# Mutating a nanobody against a Rieske domain protein

The target was a Rieske domain-containing protein from a Bacteroidota bacterium.

Target sequence: MEGSGRGKKIIIGNDLPAGISFQQGLILVKDGDTTRAFEGKCTHLGCRIKKFEGNELVCSCHGSRFDISGKAVKGPAIKPLKELIINEDLLSGQLIIHRQ

Starting nanobody, numbered sequentially rather than by an antibody scheme: QVQLQESGGGSVQPGGSLTLSCAASGYTSSIYQYGWFRQAPGKENEGVAAITADDDETTYADSVKGRFTISRDNAKDTVYLRMNSLKPEDTAIYYCASVLRRTTVYRGIKYWGQGTQVTVSS

Computed backbone of the complex, before any changes:
């Protein structure tokens, strides 16, 4: 039951391409100098979101769609994607994403 | 805004010790990490040591591991770099740095002190 450190921090290289990336179950959105991270789990029934088309994130299970800010724009999902906190590690320059 | 002020630099012979201090002010409760960087003449800026504000987890560059120790005061607005077994290669301007916690949007902003000179020579 003490898996407290597992999956709590996710390390991502700070060399993300512009736009949308899918890594380690996360959705990463790089726009200019800013980066945002979302849990890649659809808010309807928890299917993994792995597709981006028509400027929308797509859940293939029931067709829910989300915009790049994580807002649900087509049901059945209603709630926005969970946005995650990103920190930078000073020495490595890597991104630390906190999955809590 | 965060302001960082280093102190404690100076000259020492090889094998000697120095302790650098970094006093932080401003929005210090929002700091995620403090770190020390150094820049030797003609070289690029190099990370030396870092400490995470939440849990005091430390990391070190390989070149200083076992010789340098980063730590924080219990008040947590002052960071130290204790440097033992100093070598001529450690000669540099040492900079204190910090990054803030991010809530949702990462922008890569760092805060820097003005630097303090460390010179190791016989």
């Amino acid at each position: 039951m003490e898996g407290s450190g597992r999956g709590k921090k996710i390390i991502i290289g700070n060399d993300l391409p512009a736009g949308i990336s899918f890594q380690q179950g996360l959705i990463l959105v790089k726009d200019g100098d800013t980066t945002r991270a979302f849990e890649g789990k659809c808010t309807h029934l928890g299917c993994r979101i792995k597709k981006f088309e028509g400027n929308e994130l797509v859940c293939s299970c029931h067709g829910s769609r989300f915009d790049i800010s994580g807002k649900a724009v087509k049901g059945p999902a209603i709630k926005p994607l969970k946005e995650l906190i990103i920190n930078e590690d000073l020495l490595s320059g890597q991104l630390i994403i906190h999955r809590q | 805004q965060v302001q960082l002020q280093e102190s404690g630099g100076g000259s020492v012979q090889p094998g000697g010790s120095l302790t650098l201090s970094c006093a932080a002010s401003g929005y210090t409760s929002s700091i995620y990490q403090y770190g020390w960087f150094r820049q030797a003449p003609g070289k690029e800026n190099e990370g030396v040591a870092a400490i995470t504000a939440d849990d005091d987890e430390t990391t070190y560059a390989d070149s200083v591991k076992g010789r340098f120790t980063i730590s924080r005061d219990n008040a947590k607005d002052t960071v130290y770099l204790r440097m033992n077994s100093l070598k001529p290669e450690d000669t540099a301007i040492y900079y204190c740095a910090s990054v803030l916690r991010r809530t949702t949007v990462y922008r890569g902003i760092k805060y820097w002190g003005q630097g303090t000179q460390v010179t190791v020579s016989s």

None of these binders was made or assayed; every structure and binding effect is a prediction.

## R102S and G108P

Mutant R102S/G108P showed enhanced predicted binding over the starting nanobody. In CDR3, Arg102 had rested against target Ile86; serine hydrogen-bonded to that residue's backbone instead, keeping the main-chain bond to target Asn87. Pro108 met target Asp33 and may have stiffened the loop. Elsewhere, binder Glu57 gained a salt bridge to target Lys9. This candidate became the reference.

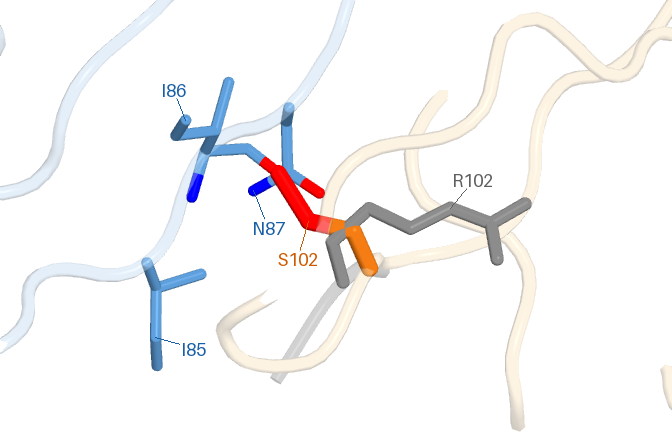
R102S beside target Ile85, Ile86 and Asn87, with the old side chain gray, the new one orange and the target blue. Here and below, any dashes link polar atoms that lie close in one sampled model; a bond that most other predictions lack is treated as absent in the text.

## R101S and T104Y

The R101S and T104Y changes seemed to help predicted binding. CDR3 residue 101 only grazed target Asn87, before and after. Thr104 had leaned on target Glu83 alone, whereas tyrosine extended across Leu84 and Ile85 too. Covering that hydrophobic stretch plausibly explained the gain, though it was not isolated. Both mutations entered the reference.

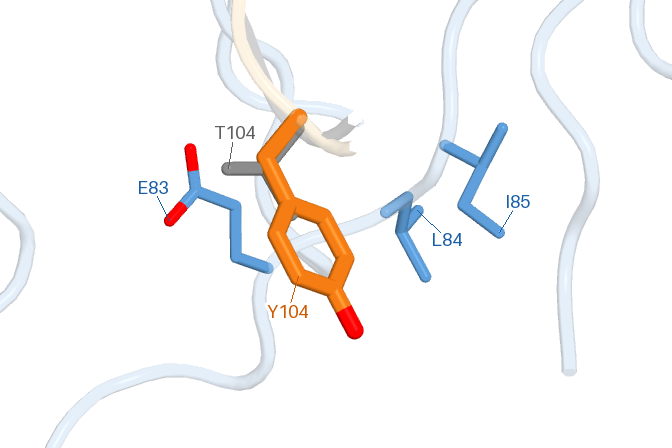
T104Y with target Glu83, Leu84 and Ile85.

## Y104F and Y106K

Introducing Y104F and Y106K greatly decreased predicted affinity. In CDR3, Tyr106 had hydrogen-bonded to target Asn14 and Glu88, paired backbones with Thr35, and nestled among Thr35, Ile86, Glu88 and Leu95. Lysine only skimmed target Asp33 and Thr34, and Phe104 moved to Thr34 in the shifted pose. The tyrosine had probably anchored the loop. The reference stood.

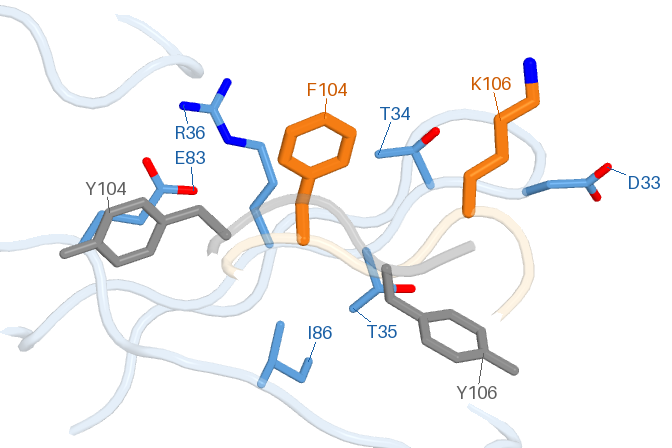
Y106K and Y104F near target Asp33, Thr34, Thr35, Arg36, Glu83 and Ile86, with the old binder overlaid on the new pose.

## G35S and T103N

The bottom line on G35S and T103N was essentially unaffected predicted binding. Ser35 in CDR1 made firmer contact with target Leu90, and Asn103 in CDR3 gained a backbone pairing with target Ile86. These added contacts brought no evident benefit, and neither mutation was kept.

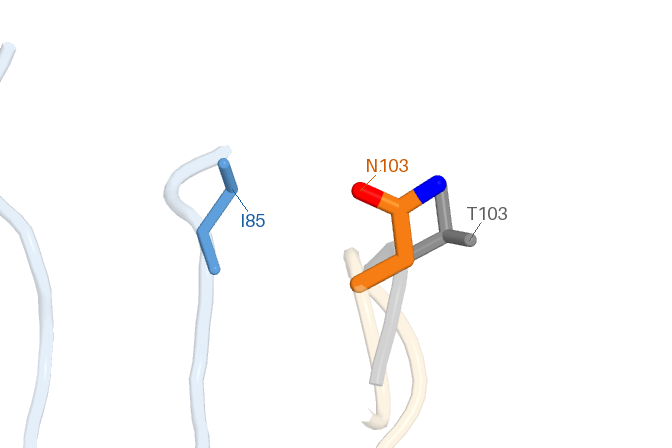
T103N beside target Ile85.

## Y106T, R107D and P108L

Mutant Y106T/R107D/P108L had sharply diminished predicted binding and was dropped. Threonine lost the tyrosine's whole network, while Asp107 and Leu108 gave up contacts with target Thr34 and Asp33, respectively. Threonine was presumably too short for the site, and aspartate may have been unwelcome near target Asp33.

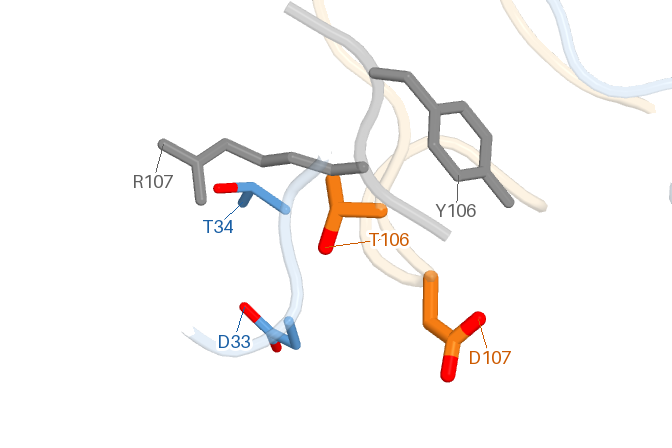
Y106T and R107D near target Asp33 and Thr34, with the old binder overlaid on the new pose.

## E57D, S101E and Y106L

The E57D, S101E and Y106L changes seemed to hurt badly in the model, leaving the reference in place. Asp57 in CDR2 kept the bridge to target Lys9, and residue 101 stayed peripheral. Leu106 only brushed target Asp33 and Thr34, suggesting that hydrophobicity could not replace the tyrosine's ring and hydroxyl.

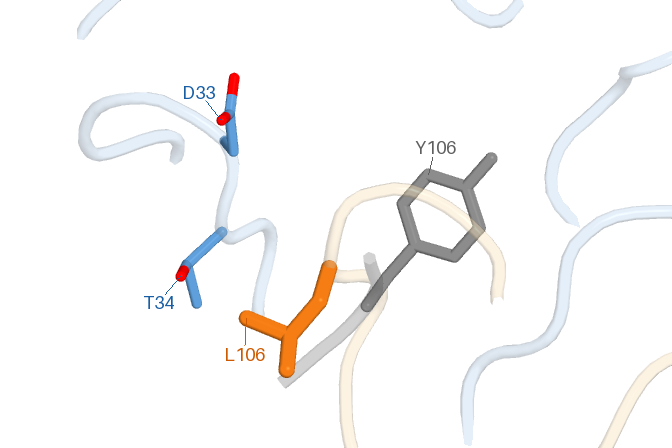
Y106L near target Asp33 and Thr34, with the old binder overlaid on the new pose.

## Y32I, T59S and R107N

Introducing Y32I, T59S and R107N lowered predicted affinity steeply. Ile32 in CDR1 still met target Asn87, and CDR2 residue 59 still skirted target Leu91. Asn107 loosened its hold on target Thr34, and binder Ala50 lost Leu91. These modest changes hardly explained so large a drop. None was retained.

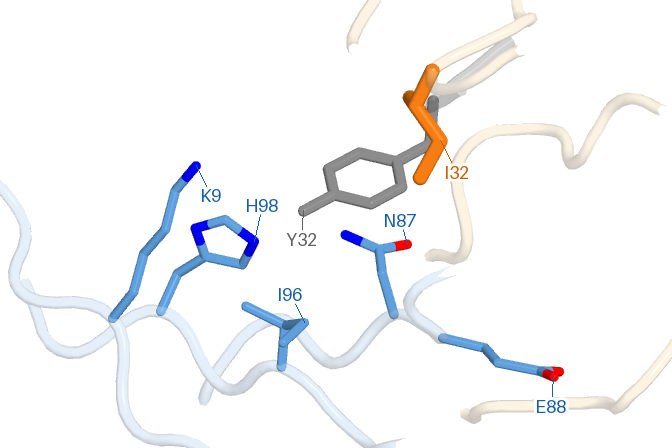
Y32I with target Lys9, Asn87, Glu88, Ile96 and His98.

## S98G, Y104T and K110R

For S98G, Y104T and K110R, the bottom line was much poorer predicted binding, so the reference stayed. Within CDR3, residue 98 remained marginal, and Arg110 preserved lysine's salt bridge to target Glu88 while adding a bond to Leu90's backbone. Thr104 surrendered target Leu84 and Ile85, the likeliest cost.

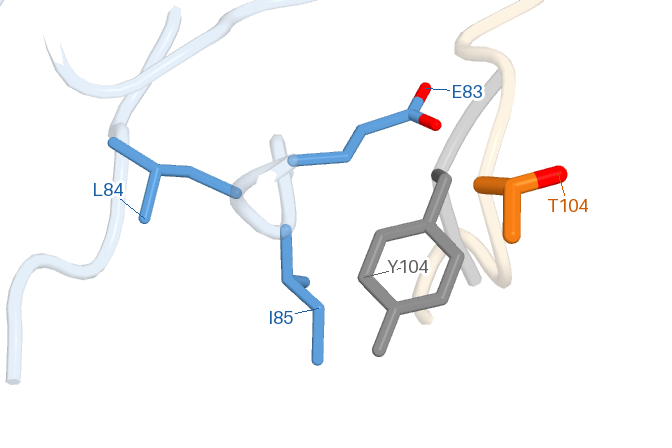
Y104T with target Glu83, Leu84 and Ile85.

## Y32N, G35V and E57F

Mutant Y32N/G35V/E57F was predicted to bind far worse and was discarded. It removed the ring against target Asn87, added bulk near target Leu90 and eliminated the charge facing target Lys9. The complex could not be modelled reliably, so the new contacts could not be interpreted.

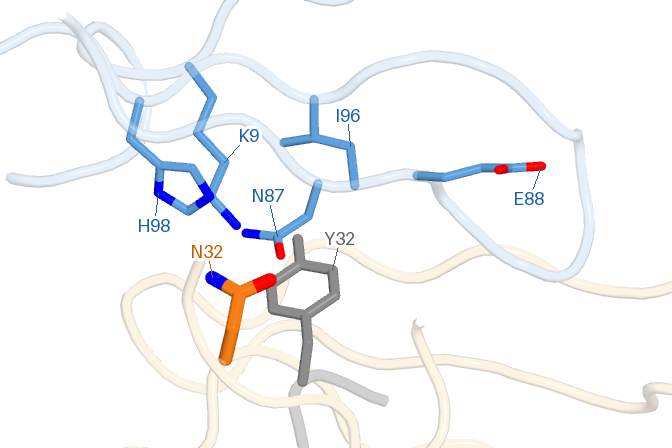
Y32N with target Lys9, Asn87, Glu88, Ile96 and His98.

## R107K and P108V

The R107K and P108V changes appeared very damaging to predicted binding and were not adopted. Lys107 left target Thr34, Val108 moved from target Asp33 to Glu88, and binder Tyr106 lost its bond to target Asn14. Keeping the positive charge was not enough; the original pair may have positioned the neighbouring tyrosine.

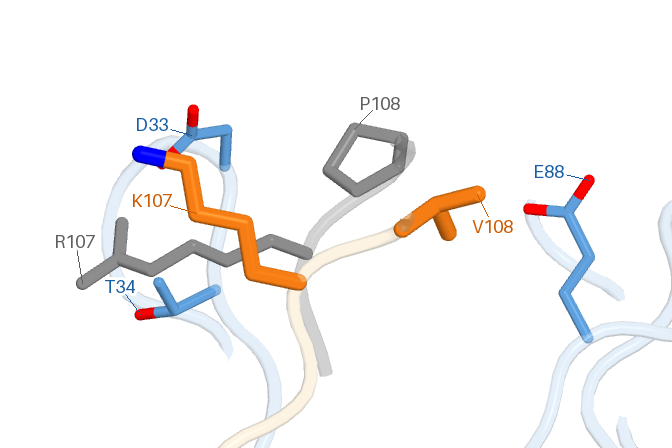
R107K and P108V with target Asp33, Thr34 and Glu88.

## S102G, Y104F and K110I

Introducing S102G, Y104F and K110I greatly reduced modelled affinity. Phe104 preserved the tyrosine's packing, but Gly102 lost the bond to target Ile86, and Ile110 could not bridge to target Glu88. Binder Tyr106 also released target Asn14. Lost polar contacts seemed the likelier cause, and the reference was unchanged.

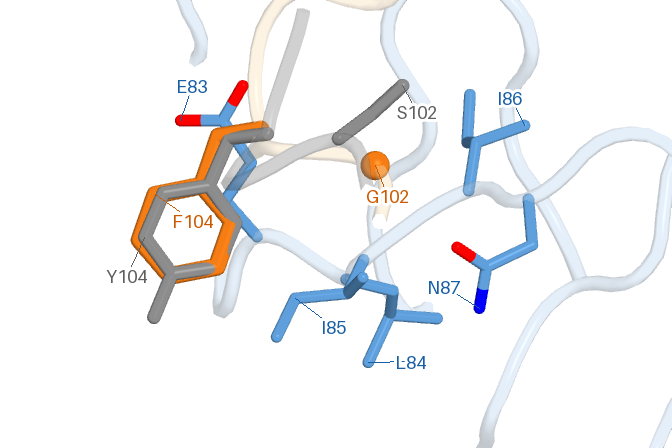
Y104F and S102G with target Glu83, Leu84, Ile85, Ile86 and Asn87.

## D54G and R107W

The verdict on D54G and R107W was much weaker predicted binding, and both were dropped. CDR2 residue 54 made no lasting contact in either form. Trp107 lost target Thr34, as did binder Val105, and binder Tyr104 left target Leu84. The bulky indole may have displaced CDR3.

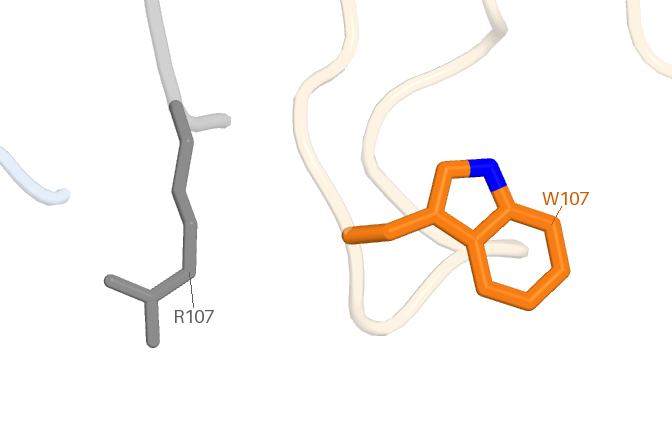
R107W with the old binder overlaid on the new pose and no target residue close enough to draw.

## Y34V, T59M and T103Y

Mutant Y34V/T59M/T103Y had enhanced predicted binding and became the reference. Val34 in CDR1 remained at the fringe of target Leu90, and Met59 lightly touched target Asp89 as well as Leu91. Tyr103 paired backbones with target Ile86, but Asn103 had done so without a net gain, so the contacts did not fully explain the improvement.

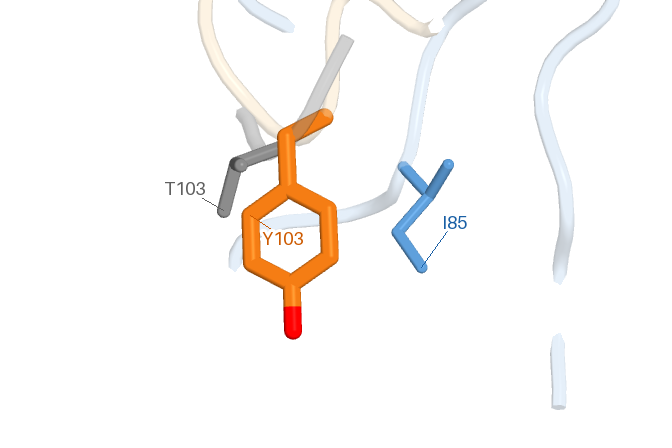
T103Y beside target Ile85.

## Y32V and A50F

The Y32V and A50F changes seemed to hurt predicted binding severely and were rejected. Val32 scarcely reached target Asn87. Phe50 in CDR2 covered target Leu90 as well as Leu91, but the binder's framework Phe37 lost both. The new ring apparently competed with existing packing.

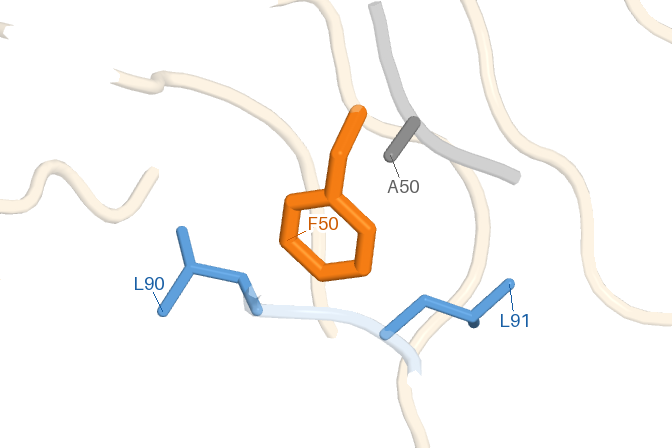
A50F with target Leu90 and Leu91.

## E57G and Y106R

Introducing E57G and Y106R cut predicted affinity heavily, so the reference held. Gly57 lost target Lys9, although binder Asp54 and Asp55 took over that pairing. Arg106 traded the tyrosine's network for a hydrogen bond to target Thr34, and neighbouring CDR3 contacts loosened, again pointing to a lost anchor.

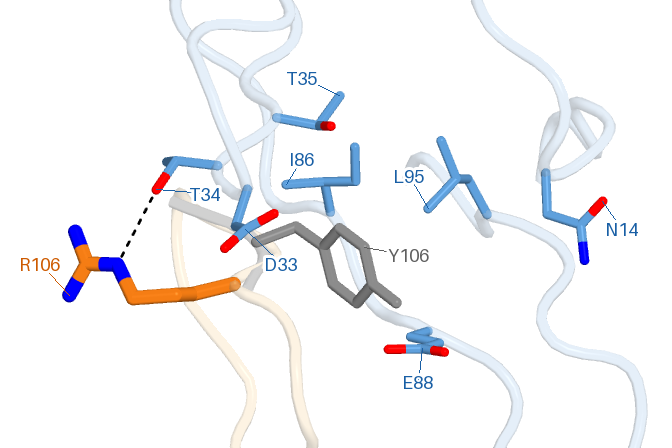
Y106R with target Asn14, Asp33, Thr34, Thr35, Ile86, Glu88 and Leu95.

## Q33L and L100T

The bottom line on Q33L and L100T was far poorer predicted binding, and neither was kept. Gln33 in CDR1 had hydrogen-bonded to target Asp89 and the Leu90 backbone. Leucine kept only nonpolar contact with Leu90, probably the main loss, since CDR3's Thr100 gave up just a glancing touch on target Asn87.

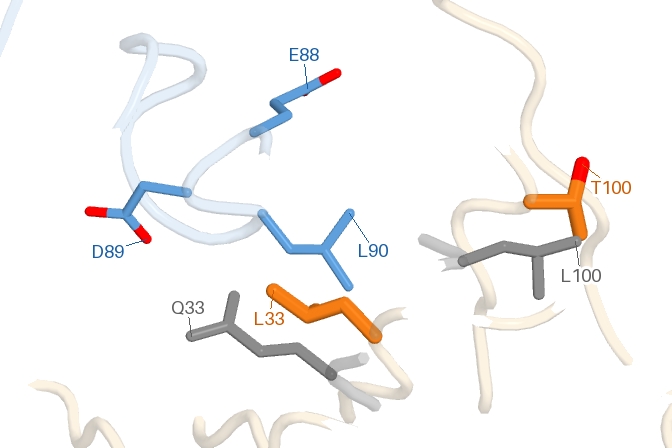
Q33L and L100T with target Glu88, Asp89 and Leu90.

## Y104M and K110Y

Mutant Y104M/K110Y showed strongly diminished predicted binding and was set aside. Met104 touched target Glu83 but not Leu84 or Ile85, and Tyr110 replaced the salt bridge to target Glu88 with a hydrogen bond. Losing either the flat ring or the charge could have been responsible.

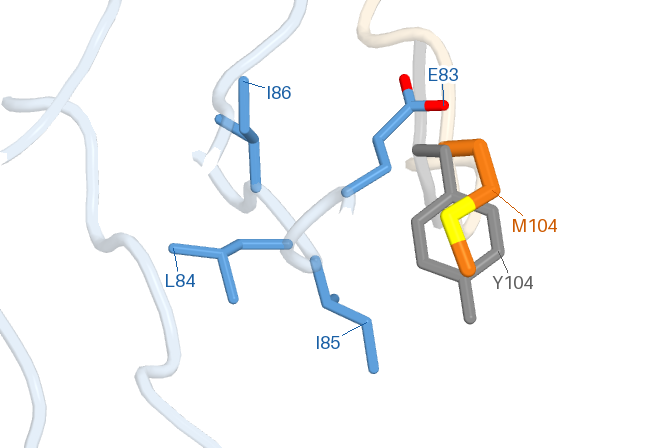
Y104M with target Glu83, Leu84, Ile85 and Ile86.

## Y32K and Y104R

The Y32K and Y104R changes seemed highly detrimental in the model, and the reference remained. Lys32 still lay against target Asn87, but binder Glu57 lost target Lys9. Arg104 bridged to target Glu83 while approaching the like-charged Arg36. Repulsion and lost hydrophobic coverage probably outweighed the new pairing.

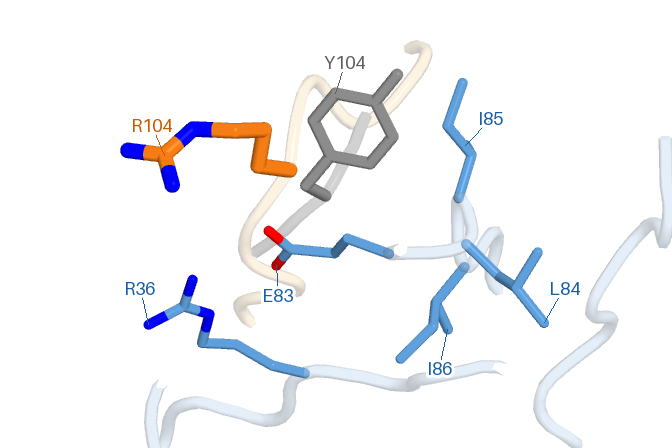
Y104R with target Arg36, Glu83, Leu84, Ile85 and Ile86.

## What this target wants from a binder

The best design carried Y34V, T59M, R101S, R102S, T103Y, T104Y and G108P. It was predicted to bind far better than the start, with a confidently modelled interface.

Final sequence: QVQLQESGGGSVQPGGSLTLSCAASGYTSSIYQVGWFRQAPGKENEGVAAITADDDETMYADSVKGRFTISRDNAKDTVYLRMNSLKPEDTAIYYCASVLSSYYVYRPIKYWGQGTQVTVSS

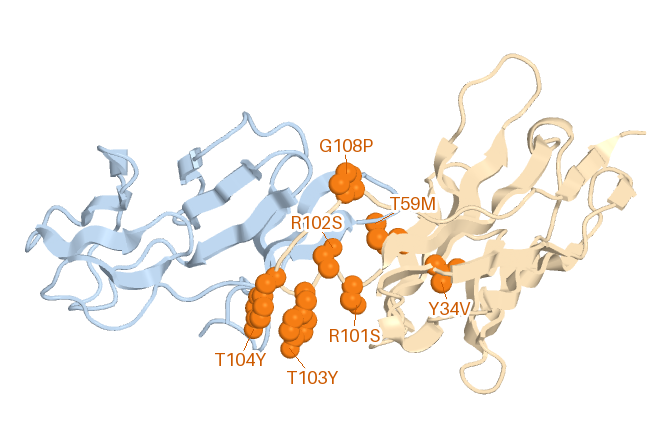
The final complex, with the target pale blue, the binder pale orange and side chains differing from the start as orange spheres.

Because mutations came in groups, individual preferences were inferred. The predictions favored a CDR3 anchored by Tyr106, offering both a ring and hydrogen bonds at the target's Asn14, Thr35, Ile86, Glu88 and Leu95. They also favored tyrosine at 104 across target Glu83 to Ile85, small polar Ser102 and Tyr103 along target Ile86 and Asn87, and Val105, Arg107 and Pro108 against target Asp33, Thr34 and Arg36.

Around target Leu90 and Leu91, the models preferred Phe37 with a small Ala50 and a hydrogen-bonding Gln33. They also supported keeping Tyr32 against target Asn87, a positive residue at 110 for target Glu88, and an acidic CDR2 residue for target Lys9.

The predictions argued against replacing Tyr106 or Arg107, putting small, flexible or positive side chains at 104, crowding position 50, or exchanging polar contacts for purely hydrophobic ones.